# Reading a nanobody interface through its mutations

The target is an ArnR1-like winged helix-turn-helix domain-containing protein from a Candidatus Bathyarchaeota archaeon, possibly a single domain of it: MLSSKGKFSFQQRSRIDIIACILENSKGGSRKTKIIYKCNLSFSQFNLYRNYLAENGLLNVLELNDGAEIFEITDKGREFLKDYKRVKDALNEKRI

The starting binder is a nanobody: EVQLVESGGGLVQAGGSLRLSCVASGIDVSKSLIAWYRQPPGNERDWVATIVQDYIRYADSVKGRFTVSRDNAKNTLYLQMNSLEPEDTATYYCWDNDTDIWGQGTLVTVSS

A model of the two together, with the target as the first chain:
Amino acid sequence: MLSSKGKFSFQQRSRIDIIACILENSKGGSRKTKIIYKCNLSFSQFNLYRNYLAENGLLNVLELNDGAEIFEITDKGREFLKDYKRVKDALNEKRI
Amino acid sequence: EVQLVESGGGLVQAGGSLRLSCVASGIDVSKSLIAWYRQPPGNERDWVATIVQDYIRYADSVKGRFTVSRDNAKNTLYLQMNSLEPEDTATYYCWDNDTDIWGQGTLVTVSS
Repeated sequence: MLSSKGKFSFQQRSRIDIIACILENSKGGSRKTKIIYKCNLSFSQFNLYRNYLAENGLLNVLELNDGAEIFEITDKGREFLKDYKRVKDALNEKRI
Repeated sequence: EVQLVESGGGLVQAGGSLRLSCVASGIDVSKSLIAWYRQPPGNERDWVATIVQDYIRYADSVKGRFTVSRDNAKNTLYLQMNSLEPEDTATYYCWDNDTDIWGQGTLVTVSS
């Protein structure tokens, strides 16, 4: 999509950009609300991505004794981030 | 106001040990998700370890050498670093997940 200035611009994040943001912000573990804040997500968006990422082995969900959840990147998720970085670098695009 | 203050850094020979402290105020360390990060000279901050309640996690590079512990009465976290290597040289920070507050850092230098 061209902008009004005639240059190519991205107005919305891709699914892959959102996944990378969630994984980046779960490297040392994180609470749901922190990831939502950092990645500018709604609760419903986060739940969809979280379910997808957990099902595909990219994200662990750790349940604490009081029922609170901690989200933690897996080794597969770390490999995804390395591949994401290489793709973005090859396209000379800003990483999230 | 939330404050995290790291201390205990210094110069140590390879194979040695150091114990870092993170004194917290304005948050309750017994309920907080707090992490240790480190920033080697000229590099980005790297995750080291996380503690939340009774759950503790370590980066692969420090497993078996570093131990996190908590003293709830002093509202303080500790990072016990054993078998130190030159690549452990960094400024060490504690960080609170909920508030996004960082401490000022404490420098650890490991000489060969």

Numbering runs sequentially along each chain rather than by an antibody scheme. However plausible, all structures and binding effects here are computed, not measured.

The target site combines a loop from Lys27 to Arg31, a helix bearing Lys34, and strands presenting hydrophobic Leu62, Leu64 and Ile70 beside Glu72. The nanobody meets the loop with CDR1, mainly the strands with CDR2, and the loop and helix with CDR3. Each variant is built on and compared with the current lead, initially the starting design.

## 1. T50K+Q53L

Is T50K+Q53L likely to reinforce the interaction? No, it is predicted to undermine it severely.

In the lead, binder Thr50 hydrogen-bonds to the target's Gly28 backbone, while binder Gln53 touches target Leu64 and bonds to Asp66. Leucine cannot make that bond, and lysine may be too long for threonine's place. The variant has no reliable pose to confirm either explanation.

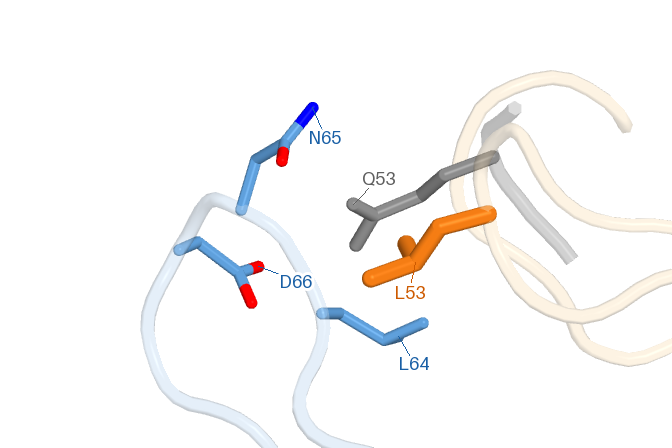
Q53L overlaid on the earlier pose, with the old side chain gray, the new one orange, and target Leu64, Asn65 and Asp66 blue. In every panel, a dashed line is a polar contact in that particular model; some don't hold up in repeat predictions, and the text doesn't count them.

## 2. L33D+V52A

Is the predicted effect of L33D+V52A on affinity positive, negative or null? Strongly negative.

Binder Leu33 and Val52 both rest against target Ile70, also reaching Ser30 and Leu64 respectively. Charging one and shrinking the other probably dismantles this hydrophobic contact, and no convincing complex emerges.

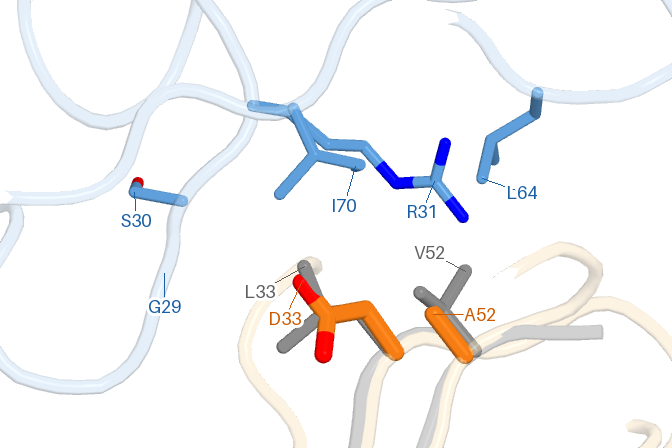
L33D+V52A overlaid on the earlier pose, near target Ser30, Leu64 and Ile70.

## 3. L33F+Y55F

Should we prioritize L33F+Y55F? No, predicted binding falls.

Binder Phe33 covers more of the target loop, and Phe55 shifts from target Leu64 to Leu62, Ile70 and Glu72. However, binder Val52 loses its packing, and binder Lys31 loses its backbone hydrogen bond to target Arg31. The rings may gain contact at their neighbours' expense.

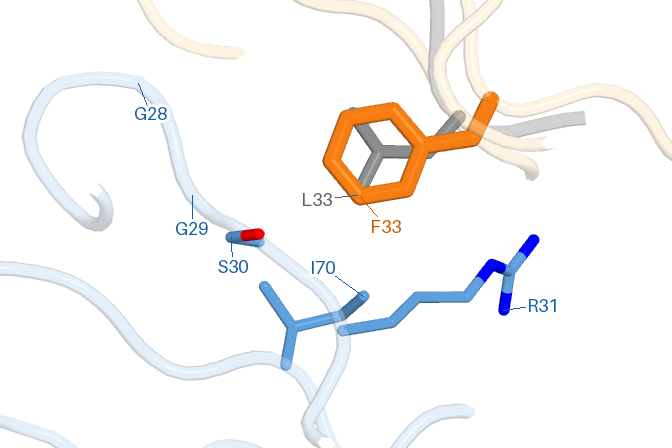
L33F beside target Gly29, Ser30, Arg31 and Ile70.

## 4. Y55F+D100R

Is Y55F+D100R likely to strengthen the interaction? No, it likely weakens it.

Binder Asp100 forms salt bridges with target Lys34 and Lys38, whereas Arg100 lies against target Tyr37. Binder Phe55 again leaves target Leu64, and binder Leu33 loses target Ile70. Reversing a charge beside two lysines looks costly, but Y55F may share the blame.

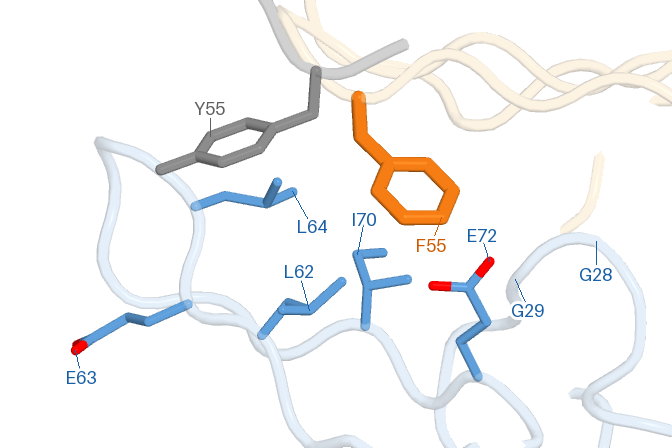
Y55F among target Leu62, Leu64, Ile70 and Glu72.

## 5. L33W+D98E

Does L33W+D98E raise affinity, lower it or leave it alone? Computed affinity drops sharply.

Tryptophan may be too bulky where binder Leu33 meets target Ser30 and Ile70. Glutamate keeps the charge that pairs binder Asp98 with target Arg31, but extends its reach. Without a trustworthy pose, we cannot see which matters.

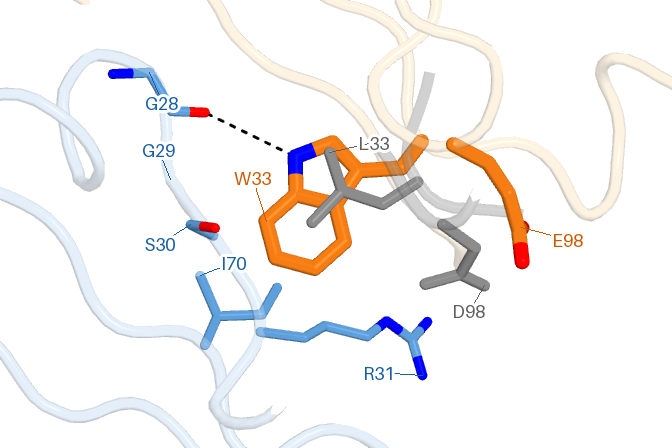
L33W+D98E near target Ser30, Arg31 and Ile70.

## 6. K31F+N97F

Does K31F+N97F deserve priority at the bench? No, expected binding falls steeply, and the binder's placement becomes uncertain.

Binder Asn97 hydrogen-bonds to target Ser30 and the Arg31 backbone, which a phenyl ring cannot do. Binder Lys31 bonds through its own backbone, so its contact says little about the cost of replacing it.

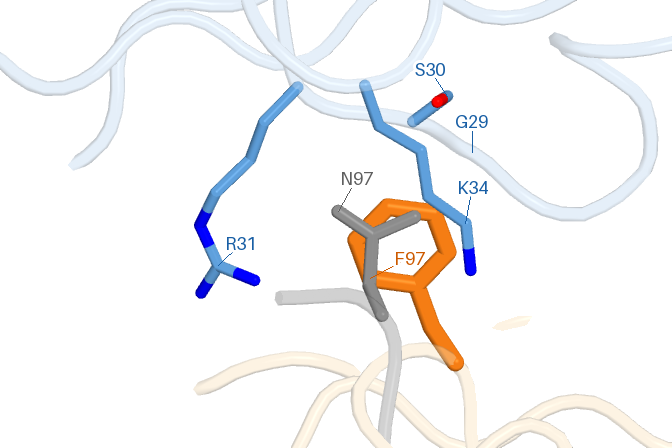
N97F beside target Ser30, Arg31 and Lys34.

## 7. D54E+Y55G

Is the interaction likely to be reinforced by D54E+Y55G? No, likely undermined.

Either acid at binder position 54 only grazes target Asn65. Glycine at 55 removes the ring that lay on target Leu64, and binder Gln53 loses its bond to target Asp66. Lost packing and a looser CDR2 are plausible causes.

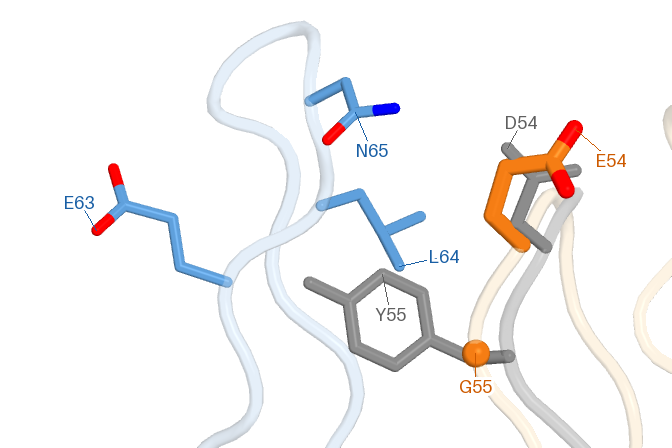
D54E+Y55G near target Glu63, Leu64 and Asn65.

## 8. N97D+D98N

Is the effect of N97D+D98N positive, negative or null? Predicted affinity suffers greatly.

Binder Asp97 keeps the hydrogen bonds to target Ser30 and Arg31 but lets go of Lys34. Binder Asn98 gives up the salt bridge to target Arg31 and finds no stable partner. Net charge is unchanged, suggesting that its placement matters.

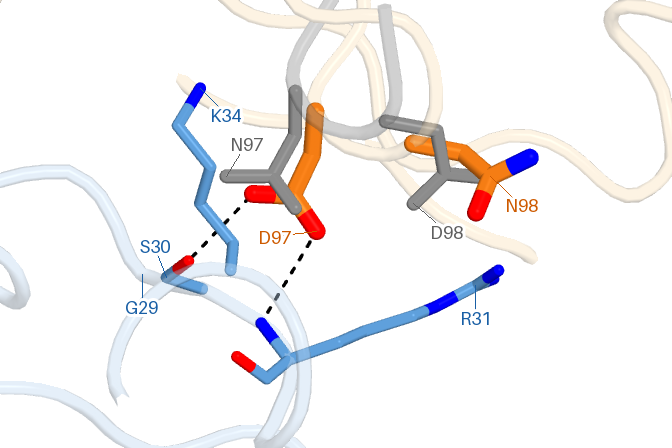
N97D+D98N beside target Ser30, Arg31 and Lys34.

## 9. L33K+N97S

Should L33K+N97S be high on our list to make? No, modelled binding is far weaker, with no dependable pose.

Lysine puts a positive charge where binder Leu33 touched target Ile70, close to target Arg31. Serine may also be too short to reproduce binder Asn97's hydrogen bonds.

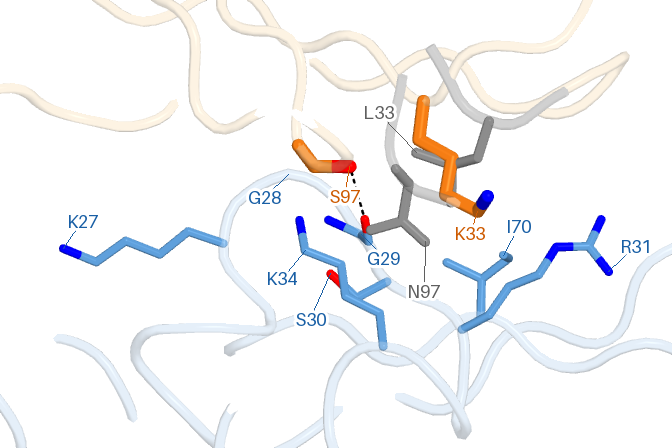
L33K+N97S near target Ser30, Arg31, Lys34 and Ile70.

## 10. T50E+Y55P

Is T50E+Y55P likely to tighten the interaction? No, it is predicted to loosen it drastically.

Glutamate cannot donate a hydrogen bond as binder Thr50 may do to the target's Gly28 backbone. Proline removes binder Tyr55's ring from target Leu64 and could distort CDR2. Both are inferences, since the complex cannot be modelled reliably.

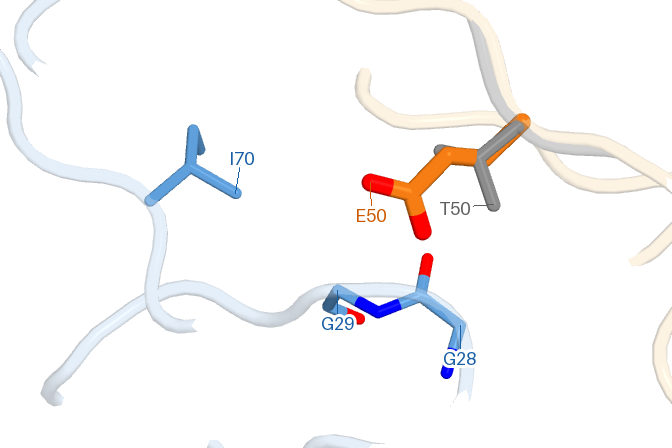
T50E overlaid on the earlier pose, near target Gly28, Gly29 and Ile70.

## 11. N97L+D98V

Which way, if any, does N97L+D98V move affinity? Far downward, in the prediction.

These hydrophobic side chains can replace neither binder Asn97's hydrogen bond to target Ser30 nor binder Asp98's salt bridge to target Arg31. No clear binding mode remains, probably because this patch needs polar partners.

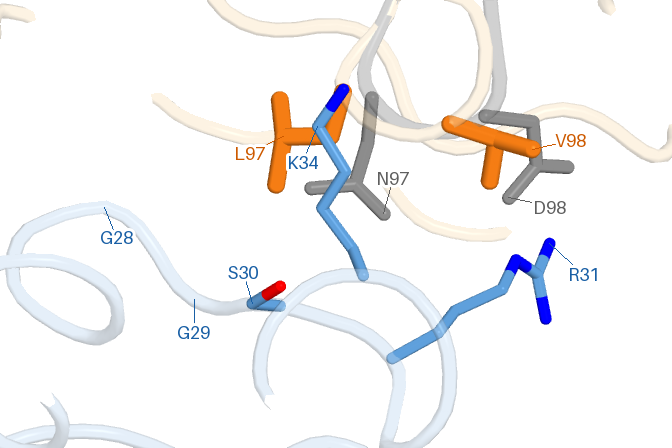
N97L+D98V overlaid on the earlier pose, near target Ser30, Arg31 and Lys34.

## 12. L33H+D100Y

Should we put L33H+D100Y forward? No, predicted binding falls heavily, and the pose is unresolved.

Histidine brings a polar ring to binder Leu33's seat on target Ile70, while tyrosine removes binder Asp100's attraction to target Lys34 and Lys38. Either could contribute.

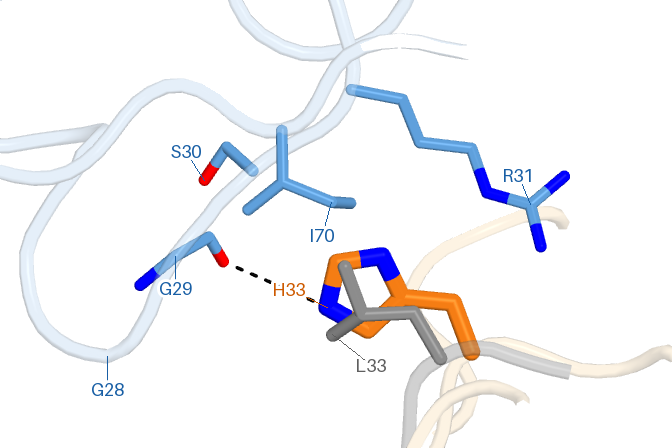
L33H beside target Gly29, Ser30, Arg31 and Ile70.

## 13. V52W+R57H

Is V52W+R57H likely to reinforce the interaction? No, it likely undermines it.

Binder Trp52 keeps valine's contacts and adds target Arg31 and Ala68. Binder His57 trades arginine's salt bridge with target Glu72 for a hydrogen bond. The broader contact brings no net benefit, and the contacts do not settle why.

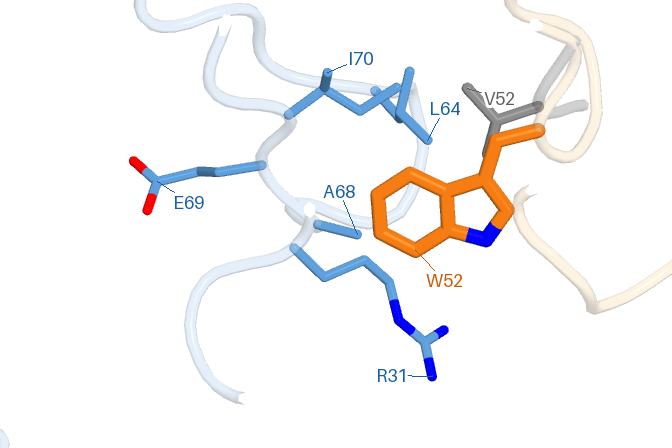
V52W among target Arg31, Leu64, Ala68 and Ile70.

## 14. R57Y+N97K

Is the predicted effect of R57Y+N97K positive, negative or null? Positive, and this variant becomes the current lead.

Binder Tyr57 lies against target Glu72, with a hydrogen bond replacing the salt bridge. Binder Lys97 gives up asparagine's contacts and bonds to the backbone of target Lys27 and Gly29. Its long reach and terminal amine plausibly suit the loop's carbonyls, though neither mutation can be credited alone.

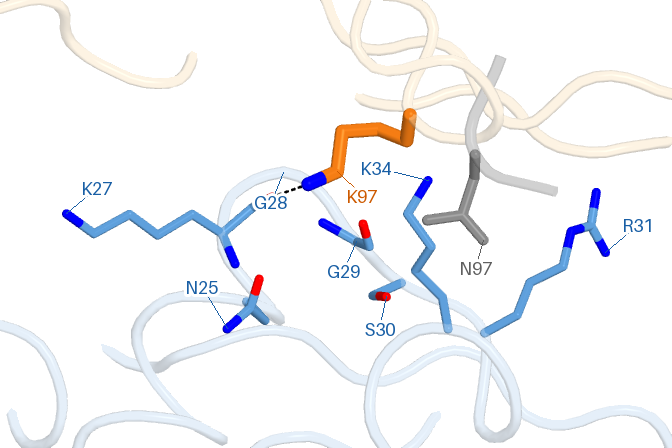
N97K near target Lys27, Gly29, Ser30 and Lys34.

## 15. Y55L+D100T

Should we prioritize Y55L+D100T? Yes, expected binding rises, and both mutations join the current lead.

Binder Tyr55 had come to touch target Leu62 and Leu64 and bond to Asn65. Leucine keeps the hydrophobic contacts, while binder Asp54 now bonds to target Asn65. Binder Thr100 forfeits the salt bridge to target Lys38 and only brushes Lys34. Leucine may fit the strands better, and that bridge appears dispensable here.

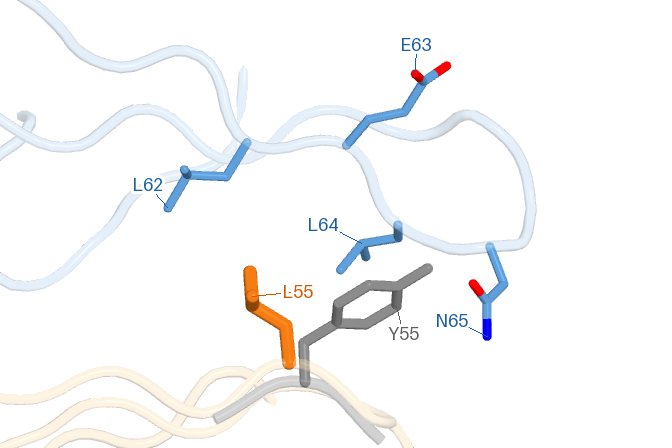
Y55L beside target Leu62, Leu64 and Asn65.

## 16. L33K+Y57A

Is L33K+Y57A likely to strengthen the interaction? No, it is predicted to weaken it greatly, leaving no credible pose.

Alanine strips away binder Tyr57's contacts with target Leu62 and Glu72. Lysine at binder position 33 again brings charge toward target Ile70, probably a poor match.

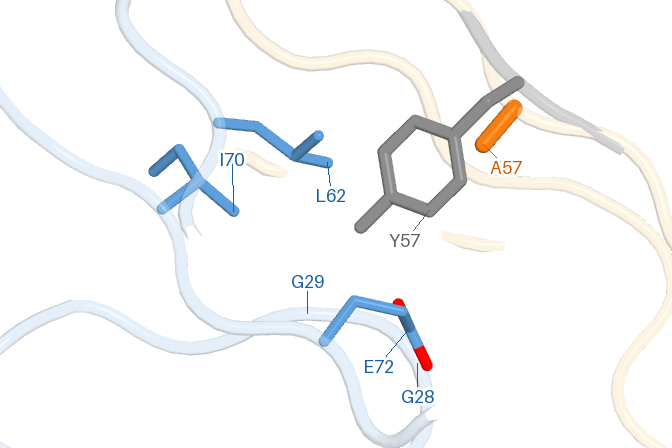
Y57A overlaid on the earlier pose, near target Leu62, Ile70 and Glu72.

## 17. S32A+D98E

Does S32A+D98E help affinity, hurt it or do neither? It helps in the prediction, and the current lead takes both mutations.

Binder Ser32 scarcely met target Arg31, and alanine makes no lasting contact. Binder Glu98 moves the salt bridge from target Arg31 to Lys34, while binder Gln53 picks up Arg31 and binder Tyr37 bonds to the target's Gly28 backbone. This rearrangement may explain the gain. It also casts suspicion on L33W in variant 5, although the background differed.

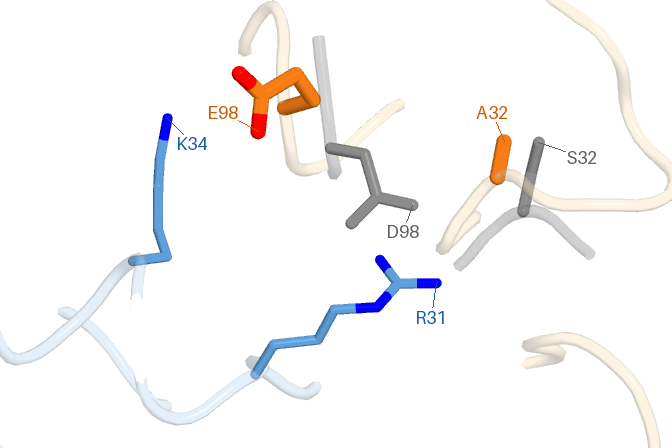
S32A+D98E near target Arg31 and Lys34.

## 18. K31W+L55W

Does K31W+L55W deserve priority? No, computed binding falls sharply, and the current lead stands.

Binder Leu55 nestles among target Leu62, Leu64 and Ile70, where tryptophan may not fit. Binder Lys31's backbone contact offers no obvious explanation, and the variant's pose is too uncertain to help.

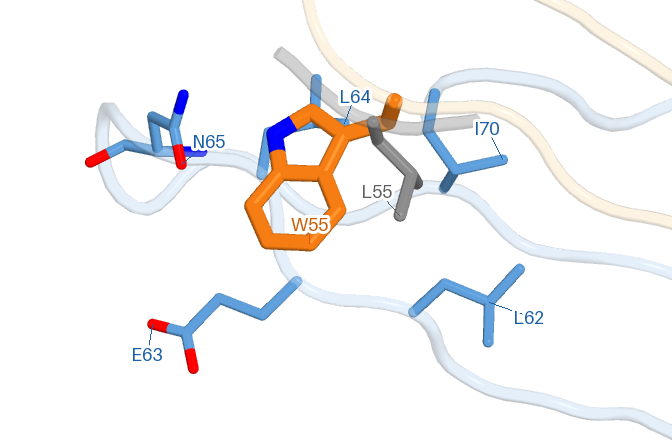
L55W among target Leu62, Leu64, Asn65 and Ile70.

## What this target wants

The best design is variant 17, carrying S32A+Y55L+R57Y+N97K+D98E+D100T and predicted to bind far better than the start: EVQLVESGGGLVQAGGSLRLSCVASGIDVSKALIAWYRQPPGNERDWVATIVQDLIYYADSVKGRFTVSRDNAKNTLYLQMNSLEPEDTATYYCWDKETTIWGQGTLVTVSS

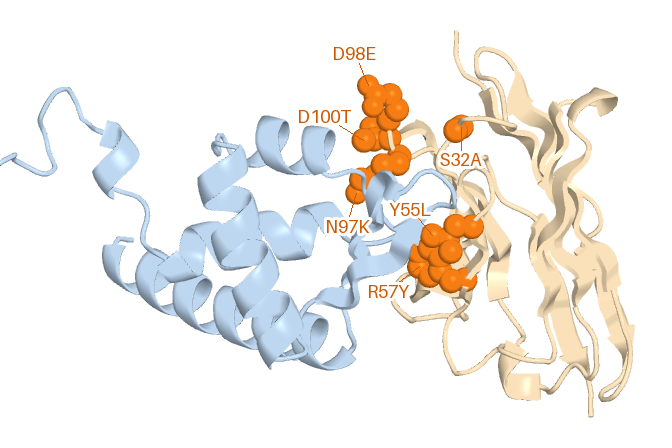
The whole final complex, with the target pale blue, the binder pale orange and the side chains that differ from the start as orange spheres.

The predictions favor moderately sized hydrophobic side chains over the target's Leu62, Leu64 and Ile70, supplied by binder Leu33, Val52 and Leu55. Binder Tyr57 extends that packing while hydrogen-bonding to target Glu72. Every variant replacing Leu33 fares worse, although mutations always come in pairs, so single-position lessons remain inferences.

Around this patch, they favor well-placed polar groups: binder Tyr37, Thr50 and Lys97 for the target loop's backbone, binder Gln53 and Asp54 for target Arg31 and Asn65, and binder Glu98 for target Lys34. An acid at binder position 100 appears optional.

In the binder, the predictions argue against charges or rings at 33, long charged residues at 50, hydrophobic residues at 97, and removing the acid at 98. At 55, they favor leucine over aromatic rings, glycine or proline.